The starting design is a 126-residue nanobody that rests its CDR loops against the strands of a KOW domain-containing protein from Chitinophagaceae. All structures here are model-generated, and the binding effects are predicted from them, not measured.

Target: MKYEIGDKIIVLHSKEEGRVIDIINDQMVMIEVRGVRFPAYMDQIDFPYFTMFSQAPKPVPKKVIYR

Starting nanobody: QVQLQESGGGLVQAGGSLTLSCAVSGLTFSTYDMGWFRQAPGKEREFVAAIFPVGDYPYYTDSVKGRFTISRDNAKNTVFLQMNSLKPEDTAVYYCAASRTRDLIPFLRGRGVDYWGQGTQVTVSS

Backbone model:
């Protein structure tokens, strides 16, 4: 539902861009980042445009800061 | 206090099999990502396999795919690694790892691990 195969995404903790390669289950997808494929929880990734907008002004990022 | 205790290591000839176990206590086992890492002499610790609690989904490093199988038994709070078709390059100390960070990139790199076991030696002779 939230993600489809082929969607561009960003990994929240590292800000690395990637792409959804497969849907594993209702909480996990397989992603590819820099040619390496690995699983990710859906709550640890986002769409690139959404993350960019949520960073710009400031209401947030209380959880984005983790490195 | 959290304990991860590995067992099942030993000496085995190339082509042989071993089953490692990791008994876990002191945490809510069914909510943790669990994994196995290994460290050969003179090398950095490397990821081998993980099993995620959602769907008991397994994930393996390329060099062990088809030979190793990770599983978990939530009733026994235990993670298993079945190792078949063992090769001398599989010789290492194997460590059990647990994490609830849900940030899988650090976890798969051996970072963001909340708890480590003490390790069990696996030696594969040619």
């Amino acid at each position: 539902m939230k993600y489809e195969i082929g969607d561009k995404i960003i990994v929240l903790h590292s800000k690395e861009e990637g792409r959804v390669i497969d849907i594993i289950n209702d909480q996990m997808v397989m992603i590819e980042v820099r040619g390496v494929r690995f699983p990710a929880y859906m709550d640890q990734i986002d769409f690139p445009y959404f993350t960019m907008f949520s960073q710009a002004p400031k209401p947030v990022p209380k959880k984005v800061i983790y490195r | 206090q959290v304990q991860l205790q590995e067992s099942g290591g030993g000496l085995v000839q190339a082509g042989g099999s071993l089953t490692l176990s990791c008994a876990v206590s002191g945490l809510t086992f069914s909510t943790y990502d669990m994994g196995w890492f290994r460290q050969a002499p003179g090398k950095e610790r490397e990821f081998v396999a993980a099993i995620f609690p959602v769907g008991d989904y397994p994930y393996y490093t390329d060099s062990v795919k088809g030979r190793f199988t990770i599983s978990r038994d939530n009733a026994k709070n235990t993670v298993f690694l079945q190792m078949n078709s063992l090769k001398p390059e599989d010789t290492a100390v194997y460590y059990c790892a647990a994490s609830r960070t849900r940030d899988l990139i650090p976890f798969l790199r051996g970072r963001g691990v909340d708890y480590w076991g003490q390790g069990t030696q696996v030696t594969v002779s040619s």

Numbering is sequential along each chain, and residues are the nanobody's unless marked as the target's. In CDR1, D33 hydrogen-bonds to target Y41. CDR2 lays F52, Y57 and Y59 across target I24, M28, F38 and P39. CDR3 adds hydrophobic contacts through L104 and I105, plus a salt bridge from R102 to target D43. Each variant builds on the incumbent, the best design so far, and is compared with it.

## Variant 1: Y59Q+R102I+L108W

Y59 hydrogen-bonds to the backbone of target R37, R102 pairs with target D43, and L108 grazes target F38 and P39. Computed binding goes down sharply. No reliable pose emerges, perhaps because two anchoring side chains change at once.

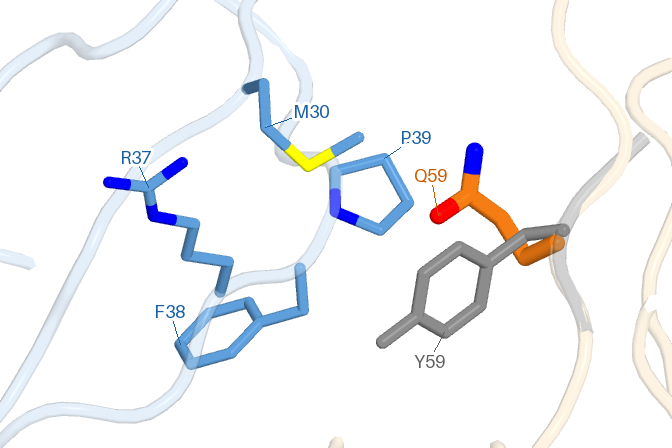
Y59Q overlaid on the earlier pose, with the old side chain gray, the new one orange, and target R37, F38 and P39 blue. Only one of the repeated predictions is pictured each time, with dashes for its possible hydrogen bonds; the text follows the consensus of the predictions, so the two can differ.

## Variant 2: R102F

Besides forming its salt bridge, R102 lies against target Y41 and Q44. Phenylalanine is predicted to be damaging. Its placement is uncertain, but a neutral ring cannot replace the charge pairing.

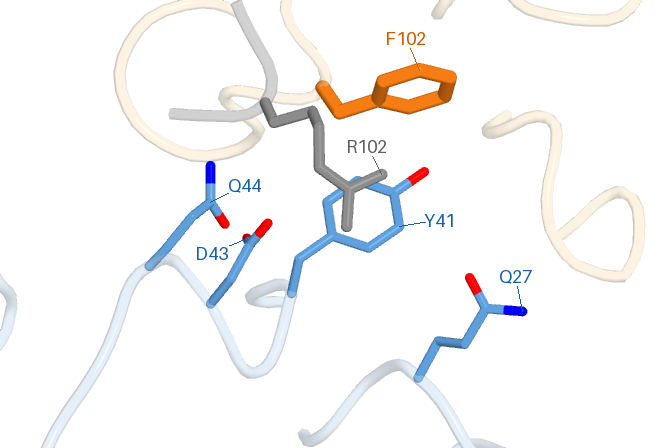
R102F beside target Y41, D43 and Q44.

## Variant 3: P53F+L104Y

P53 in CDR2 skims target Y41, while L104 sits against target P39, A40 and Y41. The pair underperforms in silico. The model finds no dependable arrangement; either new ring might crowd the interface.

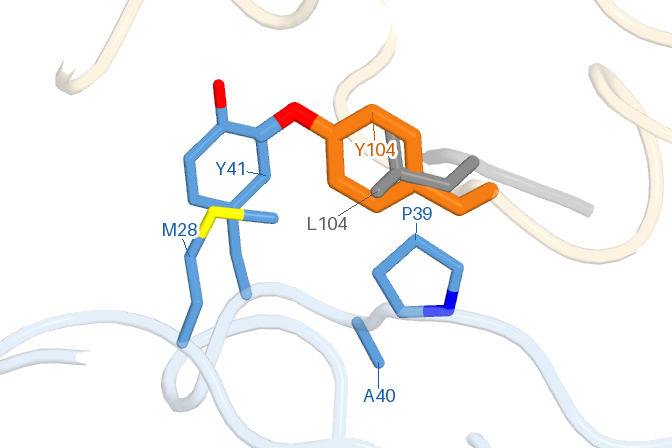
L104Y near target P39, A40 and Y41.

## Variant 4: F52I

F52 covers target M28 and P39. With isoleucine, computed binding goes down. The pose is unresolved, though a flat ring plausibly fits this patch better than a branched chain.

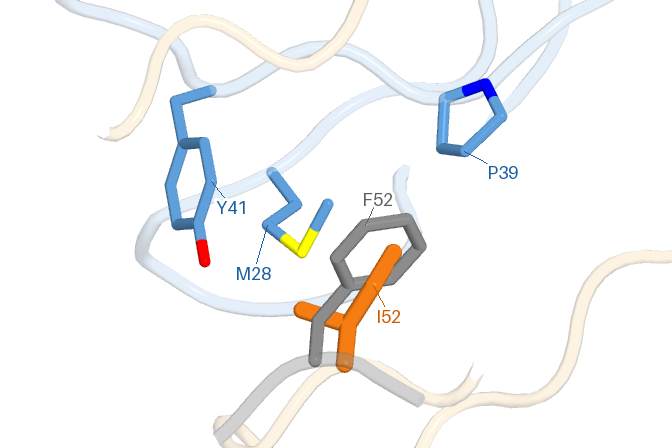
F52I with target M28, P39 and Y41.

## Variant 5: Y57L+D103K+I105V

Y57 contacts target I24, D103 meets target H13, and I105 reaches target V11 and F38. These mutations are predicted to destabilize the complex severely. The charge reversal is one suspect, but without a trustworthy pose the cause stays open.

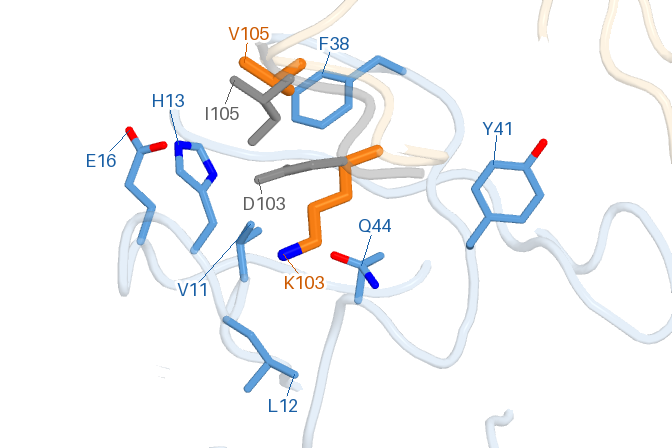
D103K+I105V overlaid on the earlier pose, near target V11, H13 and F38.

## Variant 6: L104V

This mutation shortens the leucine facing target P39, A40 and Y41. Computed binding goes up, making this the incumbent. Valine keeps target P39 and Y41 but gives up A40, suggesting that a compact side chain sits more comfortably against this strand.

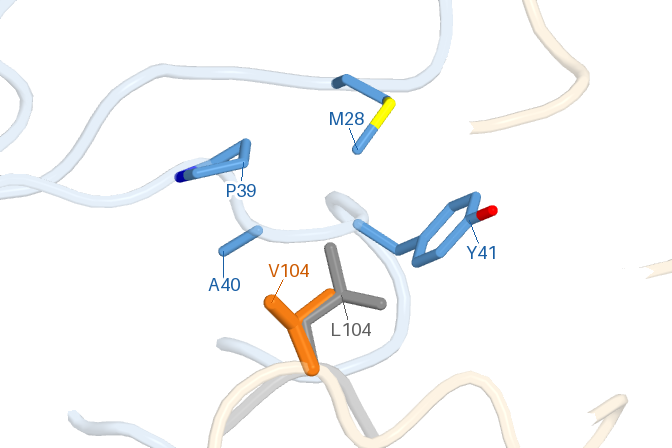
L104V facing target P39, A40 and Y41.

## Variant 7: Y57W

In the incumbent, Y57 touches target I24, M30 and P39. Tryptophan underperforms badly in silico. No clear binding mode appears, possibly because the double ring is too bulky.

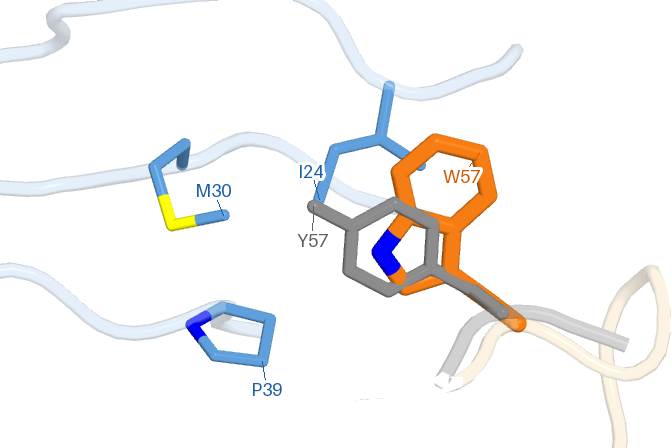
Y57W among target I24, M30 and P39.

## Variant 8: P53R

P53 makes only glancing contact with target Y41. Arginine is predicted to be advantageous and is carried forward. It too only brushes that tyrosine, but V54 now meets target Y41 and R102 settles against target D43, while V104 loses target P39. The benefit may be indirect, with the loops adjusting once the rigid proline is gone.

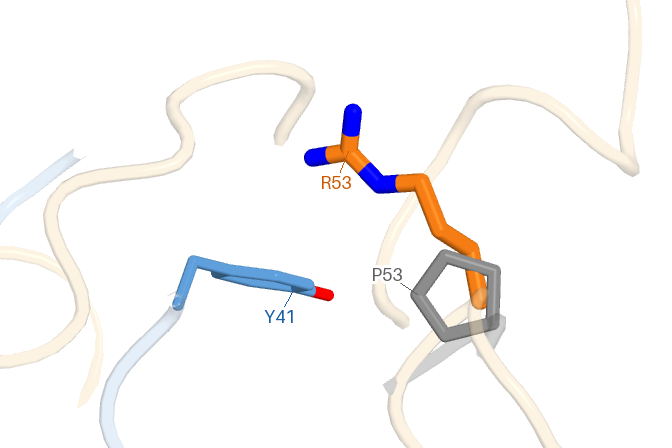
P53R next to target Y41.

## Variant 9: R53L+D103N+V104Y

R53 and V104 border target Y41, and D103 hydrogen-bonds to target H13. Computed binding drops steeply. The pose cannot be trusted, but tyrosine at 104 again accompanies a loss, consistent with limited room there.

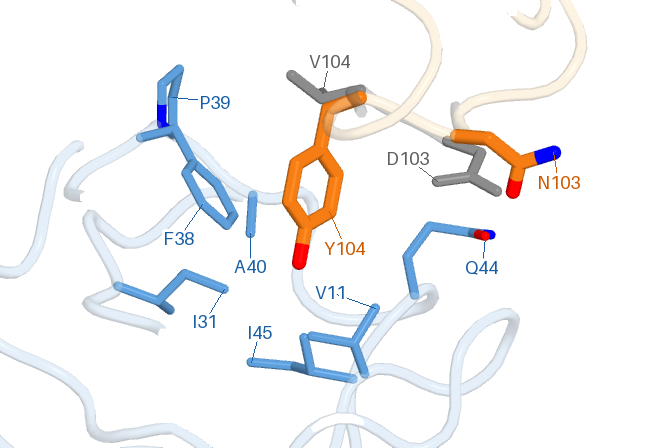
D103N+V104Y near target F38, P39 and A40.

## Variant 10: Y57L+P106W+L108F

Y57 rests on target I24 and M30, while P106 and L108 in CDR3 skim target H13 and F38, respectively. The combination is predicted to be highly damaging. L57 reaches target I24, M28 and P39, W106 finds no lasting partner, and F108 stays peripheral. The added bulk apparently buys little, and losing the tyrosine may also cost.

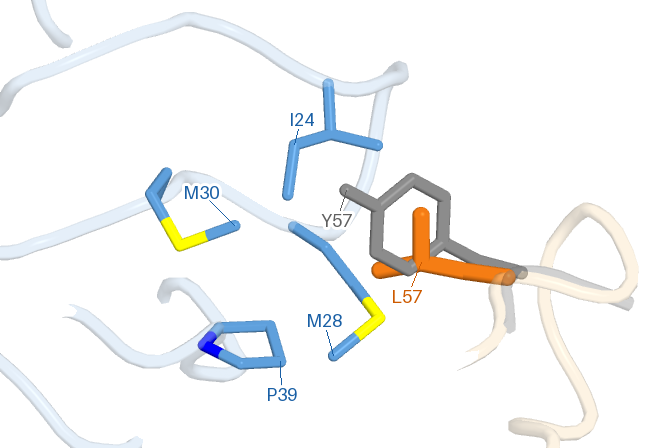
Y57L with target I24, M28, M30 and P39.

## Variant 11: F52I

F52 now contacts target Y41 as well as M28 and P39. In this background, isoleucine is predicted to destabilize the complex greatly. The geometry is again uncertain, but two isolated tests suggest that the ring matters.

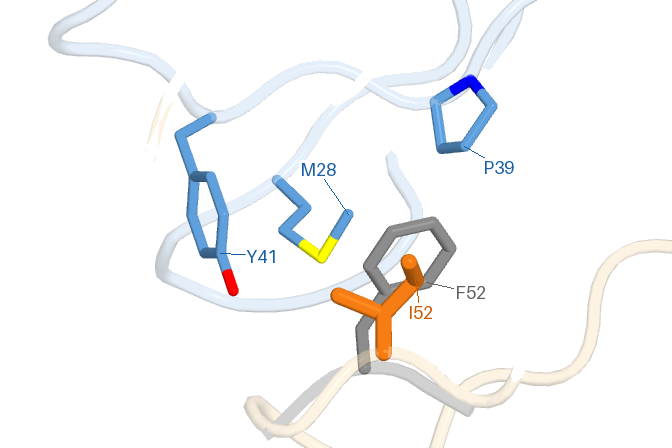
F52I beside target M28, P39 and Y41.

## Variant 12: Y59S

Y59 lies along target F38 and P39 while bonding to the target's R37 backbone. Computed binding falls a long way. No convincing pose results; serine keeps a hydroxyl but is probably too short to do both jobs.

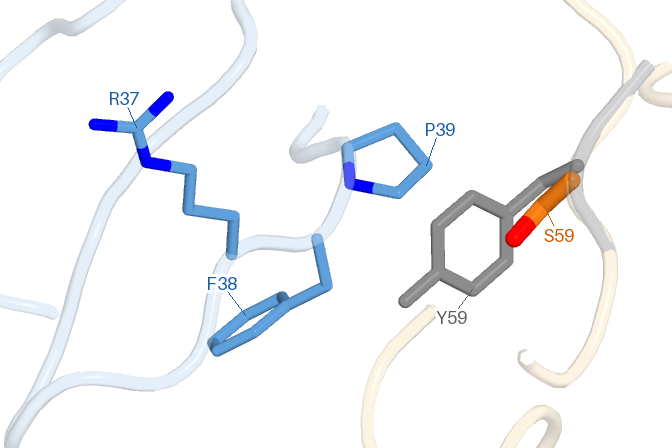
Y59S overlaid on the earlier pose, with target R37, F38 and P39.

## Variant 13: T101S+I105L

In CDR3, T101 has no persistent target contact, while I105 touches target H13 and F38. This pair outperforms in silico and joins the incumbent. S101 remains unengaged, L105 keeps only target F38, and V104 regains target P39. The loop may fit better, though neither mutation can be credited alone.

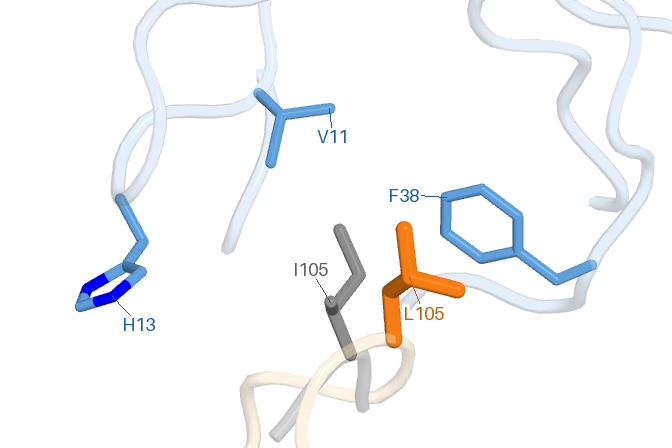
I105L near target V11, H13 and F38.

## Variant 14: S99T+P106A+G112A

None of these CDR3 residues consistently touches the target. Together, the mutations are predicted to stabilize the complex, and all are kept. The new side chains also stay off the interface. Elsewhere, D103 recovers its hydrogen bond to target H13, F52 leaves target Y41, and R102 loses its packing against target D43 while retaining the salt bridge. A change in loop shape could be responsible.

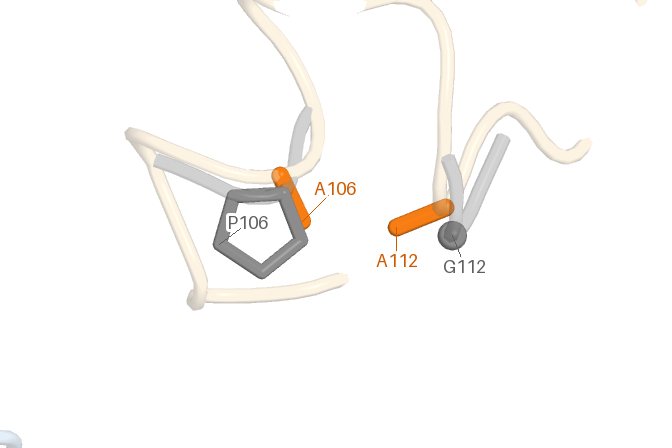
P106A+G112A, with no target residue close enough to draw.

## Variant 15: R53D+Y59A+L105F

R53 brushes target Y41, Y59 engages target M30, P39 and the R37 backbone, and L105 rests on target F38. The variant underperforms heavily in silico. D53 gains hydrogen bonds to target N25 and Y41 but approaches the negative target D26. A59 disengages, F105 keeps target F38, and D103 loses its bond to target H13. Repulsion and the missing tyrosine probably outweigh the new bonds.

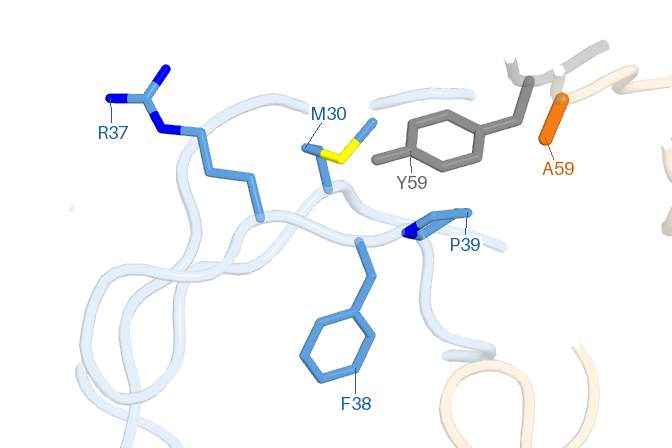
Y59A opposite target M30, R37, F38 and P39.

## Variant 16: D33S+R53S+L105F

D33 hydrogen-bonds to target Y41, R53 grazes the same residue, and L105 contacts target F38. Computed binding goes far down. Both serines hardly reach target Y41, while F105 stays on target F38. The lost hydrogen bond is a plausible cause, although it is not tested alone.

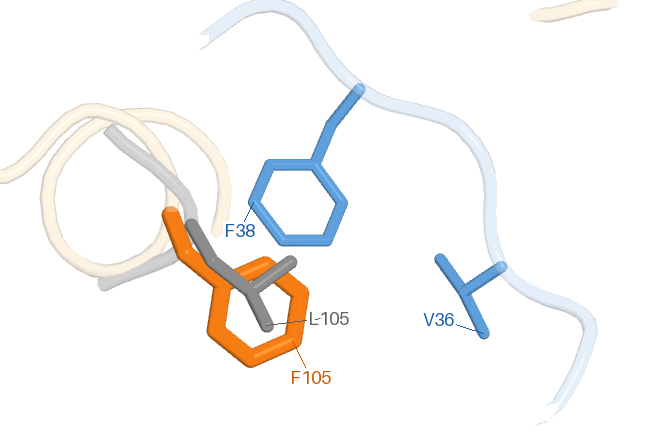
L105F beside target V36 and F38.

## Variant 17: Y57V+Y59S

Between them, these tyrosines cover target I24, M30 and P39 and bond to the target's R37 backbone. Replacing both is predicted to be very damaging. V57 touches target I24, M28 and P39, S59 keeps only target P39, and CDR3 contacts shift. Losing the backbone bond likely contributes, in line with Y59S alone.

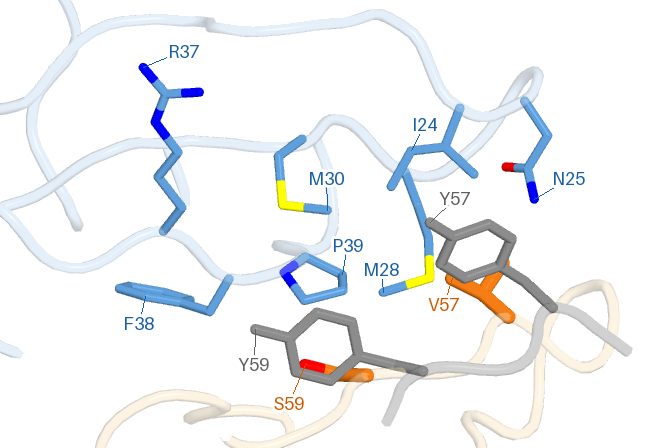
Y57V+Y59S across target I24, M28, M30, R37 and P39.

## Variant 18: R102G

R102 still pairs with target D43 and leans on target Y41 and Q44. With glycine, computed binding plunges. The salt bridge disappears, the other two contacts become faint, and D103 loses its bond to target H13. A new backbone hydrogen bond between V54 and target N25 apparently cannot compensate.

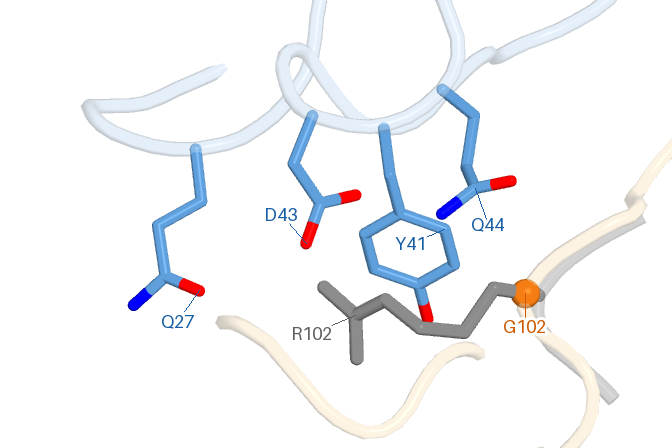
R102G with target Y41, D43 and Q44.

## What this target wants

The best design is variant 14, which carries P53R+S99T+T101S+L104V+I105L+P106A+G112A. It far outperforms the start in silico, and its interface is predicted with confidence.

Final nanobody: QVQLQESGGGLVQAGGSLTLSCAVSGLTFSTYDMGWFRQAPGKEREFVAAIFRVGDYPYYTDSVKGRFTISRDNAKNTVFLQMNSLKPEDTAVYYCAATRSRDVLAFLRGRAVDYWGQGTQVTVSS

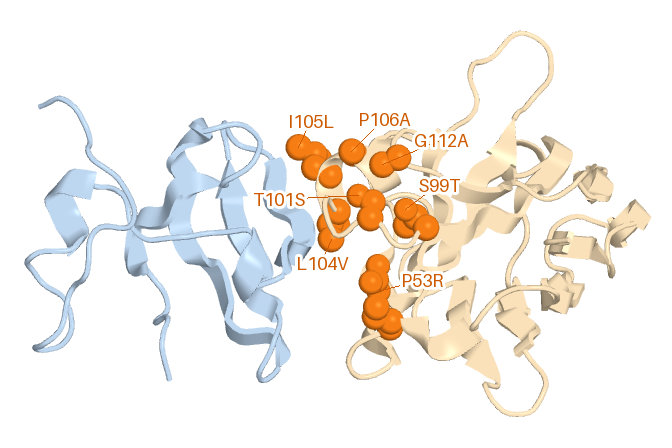
The final complex, with the target pale blue, the nanobody pale orange and the mutated side chains as orange spheres.

The predictions favor aromatic CDR2 side chains over the target's I24, M28, M30 and P39: phenylalanine at 52 and tyrosines at 57 and 59, the last also bonding to the target's R37 backbone. Around that patch, they favor arginine at 102 for target D43. Aspartates at 33 and 103 appear to suit target Y41 and H13, though each is changed only alongside other mutations.

In CDR3, the models prefer a compact valine at 104 against target P39 and Y41, and they accommodate leucine at 105 on target F38. Other predicted gains come from the margins, through arginine at 53 and grouped small changes in CDR3. The predictions argue against shrinking the CDR2 aromatics, enlarging 57 to tryptophan or removing the arginine at 102. More tentatively, they disfavor bulky rings at 104 to 106 or at 108, and negative charge near target D26.